User: The target is a thermonuclease family protein from Rhodospirillales. The site is an arginine-rich patch of helix and loop, mostly near its C-terminus, and the binder is an antibody Fv.

Target: MRRVALLLLVIALPARAESLSGPARVIGGDRLEVAGRTLRLAGIDAPEPGQRCTRDGREYSCGRIAATALMDLTAGVTVACEILGAGDPAPARCRLPDGYDLSEGMVYTGWALAFPREDNPLLAQETIARERRHGLWRGRFVPPWKWRQTRAQERR

Starting Fv: VH: EVQLVESGGGLVQPGGSLRLSCAASGFSINIHSMHWVRQAPGKGLEWVASISVSADLTYYADSVKGRFTISADTSKNTAYLQMNSLRAEDTAVYYCAREPRFLNDLVVYALDYWGQGTLVTVSS VL: DIQMTQSPSSLSASVGDRVTITCRASQDIYDDLAWYQQKPGKAPKLLIYSATSLQSGVPSRFSGSRSGTDFTLTISSLQPEDFATYYCQQGYSDPLKWTFGQGTKVEIK

Folding the sequences together gives this model.
């Protein structure tokens, strides 16, 4: 009777990026639900659903329009999302079937800003959107992160 | 403590070249636009050029297009104006100035900080 | 190109006077107008942005207003330190090509 030494090789598997795919349910200009999971588009910040902006001296619902812009990008297609971290909503990189990045699309159309502001490759697309007066850049707006900050202070 | 410091001005003959520098501190030029504005002796302000650094978009006044080149080096946080084929009418104080995305949390299209200027004299 | 026609070219006023400077755009520029103050031998200083918004640190005696393509800088009570040249600037042009008014020199009597 011979003892067979079973050498257990511990293989460190590479961490797999979690992926989700399916129709998008748009919650706001930077938030959507895919396959039952609430996601936040990485690298951007869009006006909040209740946020209002100004164009030509008149107020308008820029948060609702930003959500509509994301709805238009995702209408009738399967969205593929890579989960980039923990949280609810979880940060994600989401793409259309042709590979088009939704974060890039929202910034280029002027309905979201590059965020965070440091070392963000989407600053180039934001600069183009500003110079061409796309979306929000046709008028005046408070940055979404500042709008949330002001709203939190008011509830105190 | 936003600061802009111009350098590189001086006396040059017509047809000559100069390179102006604008060293920025207290902010990153990558998330702003940088402008050059000049003022001939006893005259008003004239916009010359701008660069939106993150997108590498450049714009020029008609009076300098084809002769001047605006550029930036983000590793040095510095903007430049290369001036070629200089003419007597290019004699001016050259200011660099910053265009922020926001002032007081509002979108703007204005120049909130200016350097003290550097004199360029083109003597025939 | 968008021309900015500034008037008057110069004026003289006493300390305490109300001073009004006008800038007219050759086309609609909405609120994309700024006002600058420049003292002799110094760089320009931003006073007003977006036609009516006061820059931080600028005294409240300065104000801006807009009526269509006509823009006004007002100094409600002129002070000795307000001796300067004032410029308007449009920031509306697409493609980008900014222009300044020709300036208004304010002399204190």
């Amino acid at each position: 009777m011979r003892r067979v030494a079973l050498l257990l090789l511990v293989i460190a598997l590479p961490a797999r990026a979690e992926s989700l795919s399916g129709p998008a349910r748009v919650i706001g200009g930077d938030r959507l639900e895919v396959a039952g999971r609430t996601l936040r588009l990485a690298g951007i910040d869009a006006p909040e659903p209740g946020q209002r902006c100004t164009r030509d001296g008149r107020e308008y619902s820029c948060g609702r329009i930003a959500a509509t812009a994301l709805m238009d990008l995702t209408a009738g297609v399967t969205v593929a999302c890579e989960i980039l971290g923990a949280g609810d909503p979880a940060p994600a990189r989401c793409r259309l079937p042709d590979g088009y990045d939704l974060s890039e699309g929202m910034v280029y159309t002027g309905w979201a800003l590059a965020f965070p502001r440091e070392d963000n490759p989407l600053l180039a697309q934001e600069t183009i959107a500003r110079e061409r007066r796309h979306g929000l850049w046709r008028g005046r707006f408070v940055p979404p992160w500042k709008w949330r900050q002001t709203r939190a202070q008011e509830r105190r | 403590e936003v600061q802009l410091v111009e350098s590189g001005g001086g006396l040059v003959q017509p047809g000559g070249s100069l390179r102006l520098s604008c060293a920025a501190s207290g902010f990153s030029i990558n998330i702003h636009s940088m402008h050059w504005v000049r003022q001939a002796p006893g005259k008003g302000l004239e916009w010359v050029a701008s660069i939106s650094v993150s997108a590498d978009l450049t714009y020029y006044a008609d009076s300098v297009k084809g002769r001047f080149t605006i550029s930036a080096d983000t590793s040095k946080n510095t903007a430049y104006l290369q001036m070629n084929s200089l003419r007597a009418e290019d004699t001016a104080v050259y200011y660099c100035a910053r265009e922020p995305r926001f002032l007081n949390d509002l979108v703007v299209y204005a120049l909130d900080y200016w350097g003290q200027g550097t004199l360029v004299t083109v003597s025939s | 190109d968008i021309q900015m026609t500034q008037s008057p070219s110069s004026l003289s006023a006493s300390v305490g006077d109300r001073v009004t400077i006008t800038c007219r755009a050759s086309q609609d520029i909405y609120d994309d107008l700024a006002w600058y103050q420049q003292k002799p031998g110094k760089a320009p200083k931003l006073l007003i942005y977006s036609a009516t918004s006061l820059q931080s640190g600028v005294p409240s005696r300065f104000s801006g207003s807009r009526s269509g393509t006509d823009f006004t800088l007002t100094i409600s009570s002129l002070q000795p330190e307000d001796f300067a040249t004032y410029y308007c600037q449009q920031g509306y042009s697409d493609p980008l090509k900014w222009t300044f008014g020709q300036g208004t020199k304010v002399e204190i009597k």

Reply: Every structure and outcome here is computed, and none has been checked by experiment. HC and LC mark the binder's heavy and light chains, and numbering is sequential along each chain. The HC CDR-H2 loop faces target L123, T127 and E131, while CDR-H3 covers target R130, W137 and F141. The LC meets target D56, R133 and R140.

User: HC V107 rests against target W137 and F141. Does HC V107F send binding up, down, or leave it flat?

Reply: Sharply down, by prediction. The variant has no reliable placement on the target, perhaps because the ring is too bulky. The starting design remains the current lead.

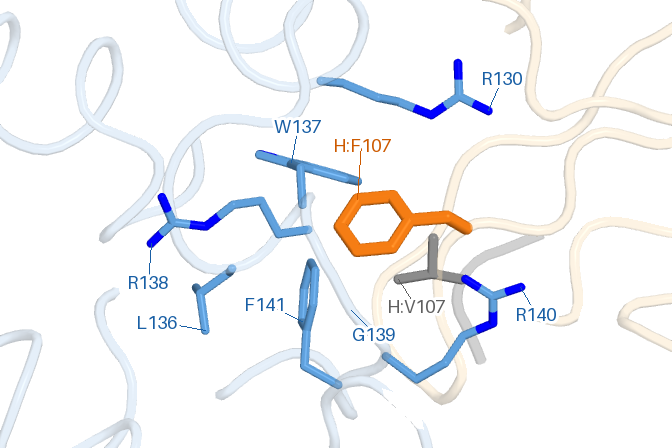
HC V107F is overlaid on the earlier pose, with the old side chain gray, the new one orange, and target residues including W137 and F141 blue. These views use one predicted model apiece and draw its polar contacts as dashes; the text counts only contacts that most of the models share.

User: LC D94 only grazes target E131 and R132. Would LC D94S lose grip?

Reply: No, its predicted grip stays about the same. Serine hydrogen-bonds to the backbone of target E131, apparently to little benefit, and the swap is not kept.

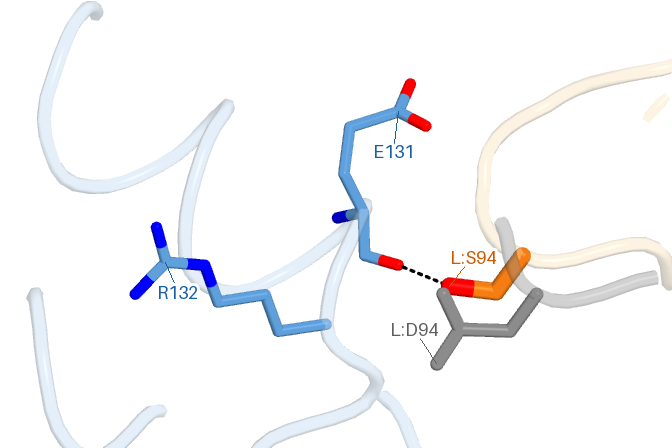
LC D94S is shown with target E131 and R132.

User: HC S52 hydrogen-bonds to target E131. What does HC S52V do to binding?

Reply: Decline, predicted to be steep. No convincing complex emerges. Valine lacks the hydroxyl, and its branched shape may crowd the helix.

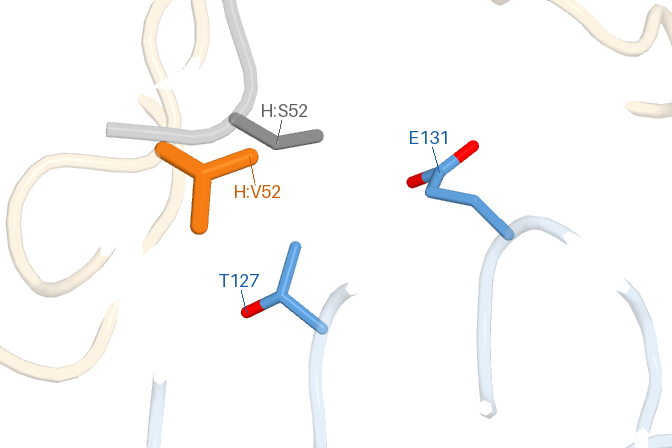
HC S52V is shown with target T127 and E131.

User: HC F102, in CDR-H3, lies against target F141 and P143. Up, down, or flat for HC F102M?

Reply: Far down in the prediction, with no dependable binding arrangement. A flat aromatic ring probably suits those two target rings better than flexible methionine does.

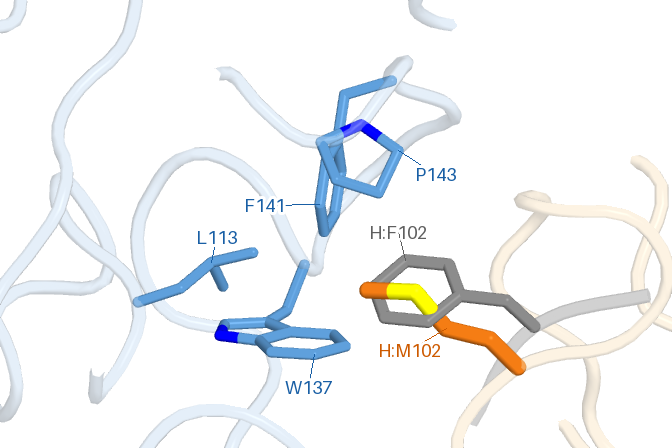
HC F102M appears beside target W137, F141 and P143.

User: HC A55 touches target T127. Would HC A55N loosen the hold?

Reply: Yes, the modelled hold loosens greatly, and the placement becomes uncertain. There may be too little room beside the helix for a larger, polar side chain.

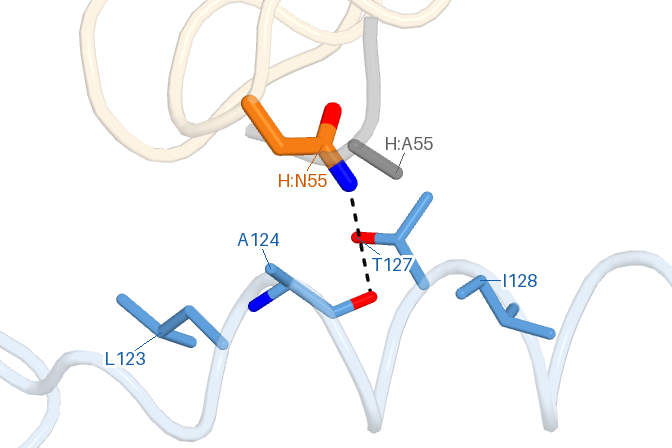
HC A55N is shown with target A124, T127 and I128.

User: HC Y59, in CDR-H2, just brushes target E131. A verdict on HC Y59H?

Reply: Improvement, as predicted. Histidine hydrogen-bonds to target E131, and HC A55 gains contact with target A124. The smaller ring seems to put a donor where the carboxylate can use it. This variant becomes the current lead.

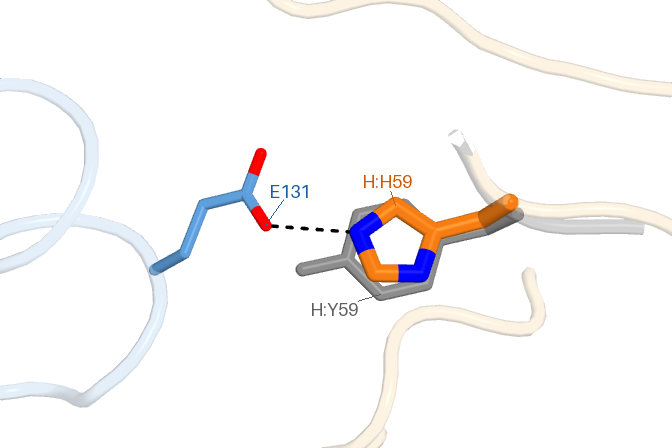
HC Y59H is shown with target E131.

User: Nearby, HC L57 leans on target E131. Which way does binding go with HC L57Y added?

Reply: Down, in the model. Tyrosine still touches target E131, but HC R101 loses a salt bridge to target E126, so the cost may be indirect. The swap is dropped.

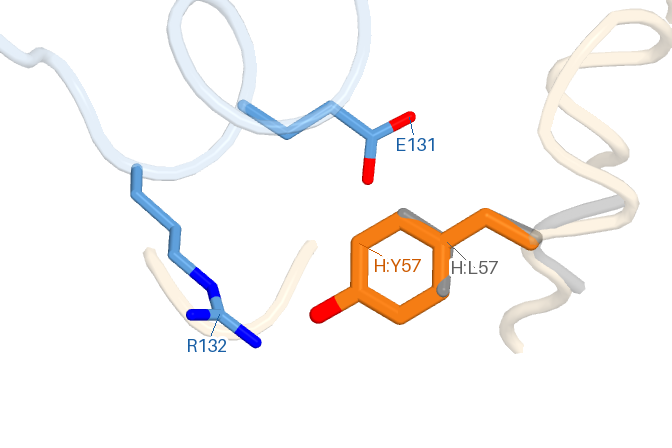
HC L57Y appears beside target E131 and R132.

User: LC D32, in CDR-L1, forms salt bridges with target R133 and R140. Would LC D32W lose grip?

Reply: Yes, its grip is expected to loosen. Tryptophan contacts target G139, which probably cannot replace an acid paired with the arginines.

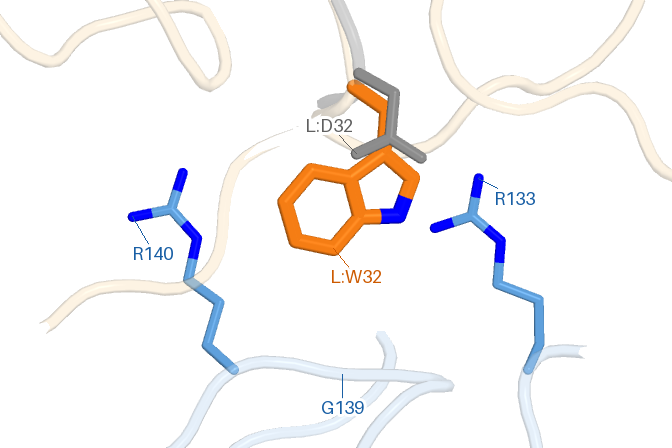
LC D32W is shown with target R133, G139 and R140.

User: In the current lead, HC V107 touches target W137 and F141, and its backbone hydrogen-bonds to target R140. A verdict on HC V107G?

Reply: Decline, by prediction. Glycine only skims target W137 and G139. HC F102 loses contact with target F141, and LC D32 loses its bridge to target R140. New polar contacts form, including LC R66 with target D56, but apparently do not make up for the lost packing.

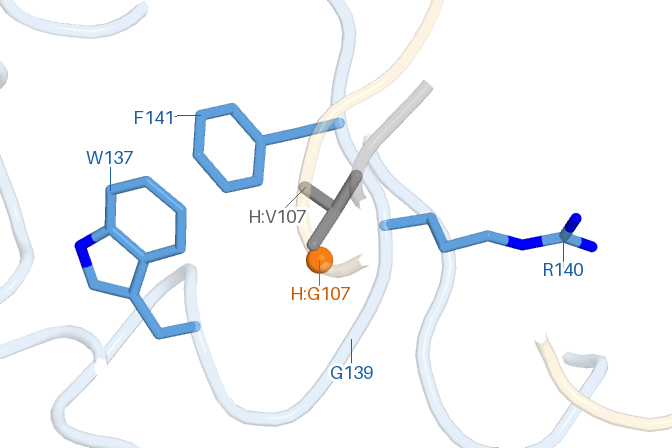
HC V107G is shown with target W137, G139, R140 and F141.

User: LC G91, in CDR-L3, hydrogen-bonds through its backbone to target R133. Up, down, or flat for LC G91S?

Reply: Predicted binding goes up. The backbone bond persists, while HC R101 gains packing against target T127 and HC Y109 against target R140. Serine might steady the loop, though its own contacts do not explain the gain. The current lead is now HC Y59H + LC G91S.

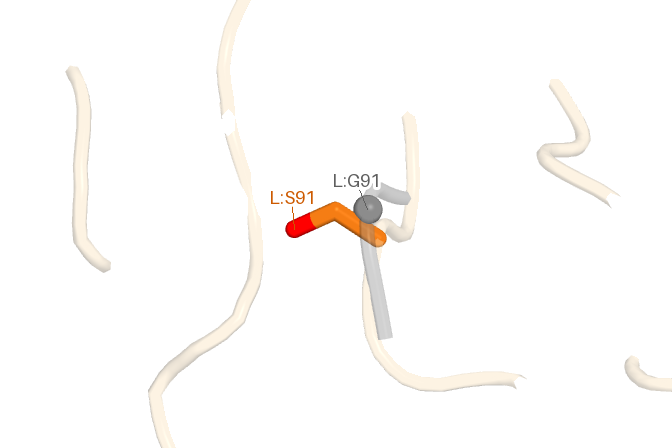
LC G91S is shown with no target residue near enough to draw.

User: HC S33, in CDR-H1, hardly reaches target R130. Would HC S33E weaken the hold?

Reply: No, the computed hold is about unchanged. Glutamate forms a salt bridge with target R130, but HC S52 loses its bond to target E131 and HC L57 its contact with target I128. These may cancel out, and the swap is left behind.

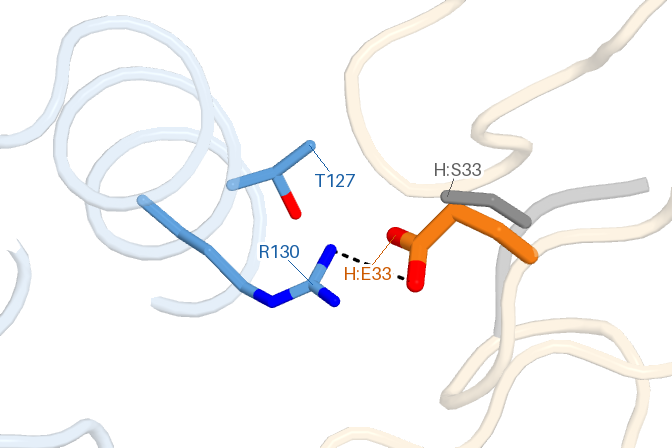
HC S33E appears beside target T127 and R130.

User: In the current lead, then, HC S52 still bonds to target E131. A verdict on HC S52W?

Reply: Decline, and a large one in the prediction. As with valine, no credible complex results. Since HC S33E loses that same bond with little net effect, crowding may matter more than the missing hydroxyl.

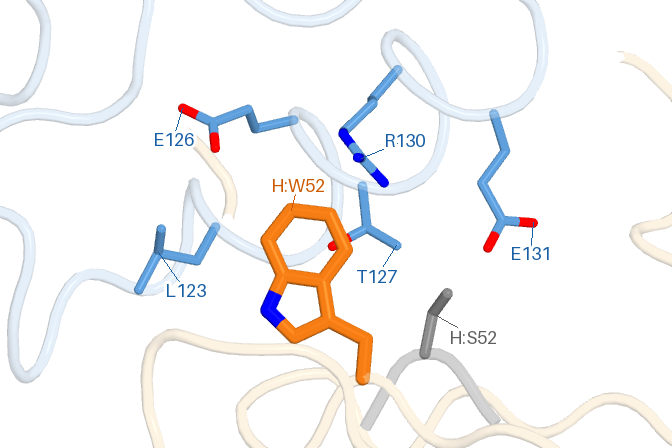
HC S52W is shown with target T127, R130 and E131.

User: HC H59 hydrogen-bonds to target E131. Up, down, or flat for HC H59K?

Reply: Far down, as modelled. Lysine makes a salt bridge with target E131, yet HC L57 loses contact with target I128, and HC V107 and Y109 lose their packing against target R140. Histidine's compact shape may matter more than a full charge, and it stays.

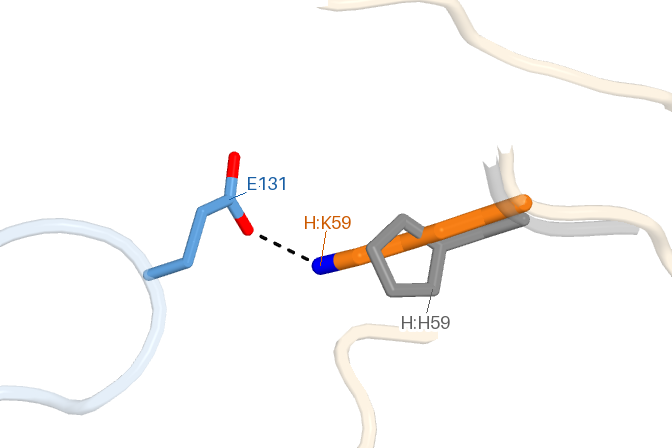
HC H59K is shown with target E131.

User: HC Y109 nestles against target R130, R133 and R140 and hydrogen-bonds to the backbone of target W137. Would HC Y109E lose grip?

Reply: Yes, its predicted grip loosens drastically, leaving no trustworthy placement. Glutamate complements the arginines in charge, but likely cannot supply tyrosine's broad face or reach.

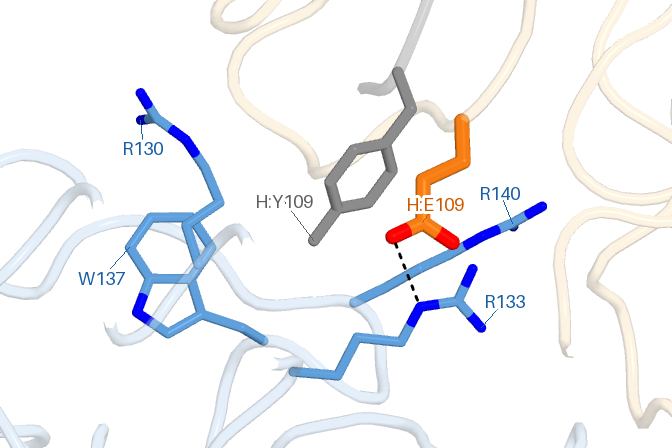
HC Y109E is shown with target R130, R133, W137 and R140.

User: HC V107 now sits against target W137, R140 and F141. A verdict on HC V107P?

Reply: Improvement, by prediction. Proline keeps those contacts, and HC Y109 gains a hydrogen bond to the backbone of target R130. HC L57 loses contact with target I128 and E131, and HC F102 with target L113. Proline plausibly stiffens the loop and fills space that glycine leaves empty, without phenylalanine's bulk. The swap joins the current lead.

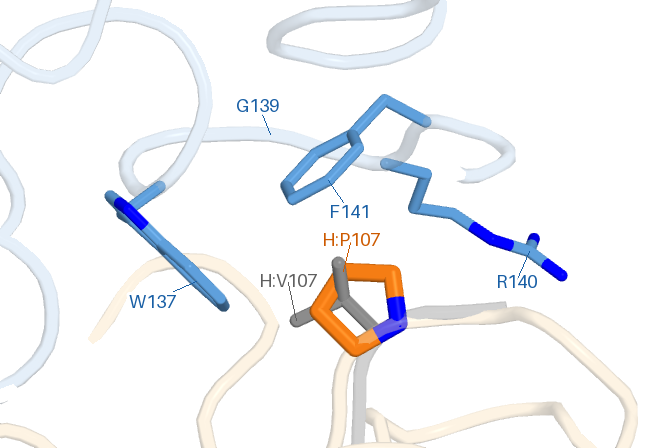
HC V107P is shown with target W137, R140 and F141.

User: Which design comes out best overall?

Reply: HC Y59H + HC V107P + LC G91S, which is predicted to bind far better than the start and has a confidently modelled interface.

Final Fv: VH: EVQLVESGGGLVQPGGSLRLSCAASGFSINIHSMHWVRQAPGKGLEWVASISVSADLTHYADSVKGRFTISADTSKNTAYLQMNSLRAEDTAVYYCAREPRFLNDLPVYALDYWGQGTLVTVSS VL: DIQMTQSPSSLSASVGDRVTITCRASQDIYDDLAWYQQKPGKAPKLLIYSATSLQSGVPSRFSGSRSGTDFTLTISSLQPEDFATYYCQQSYSDPLKWTFGQGTKVEIK

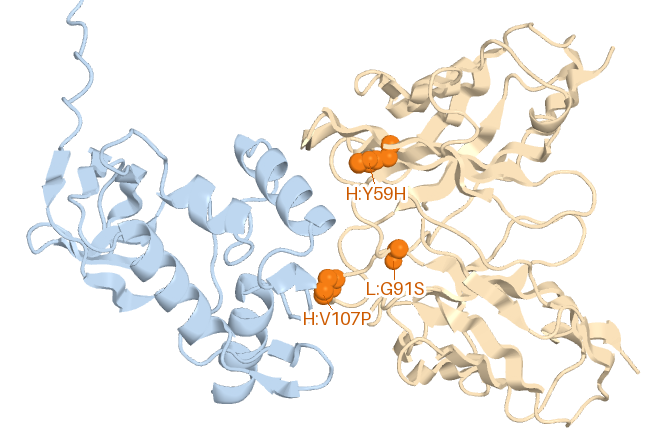
The final complex shows the target in pale blue, the binder in pale orange and the changed side chains as orange spheres.

User: What does this target want from a binder?

Reply: The predictions favor a CDR-H3 fitted closely around target W137 and F141, with aromatic HC F102 and Y109 and compact proline at HC 107. They favor keeping the acidic LC D32 opposite target R133, with serine at LC 91. HC E99 pairs with target R130, though no swap tests it. Along the helix, they prefer small residues at HC 52 and 55, leucine over tyrosine at HC 57, and histidine at HC 59 bonding to target E131.

They argue against bulk at HC 52, 55 or 107, glycine at HC 107, and removing those CDR-H3 aromatic rings. A new salt bridge is no assurance of a predicted gain when neighboring contacts are lost with it.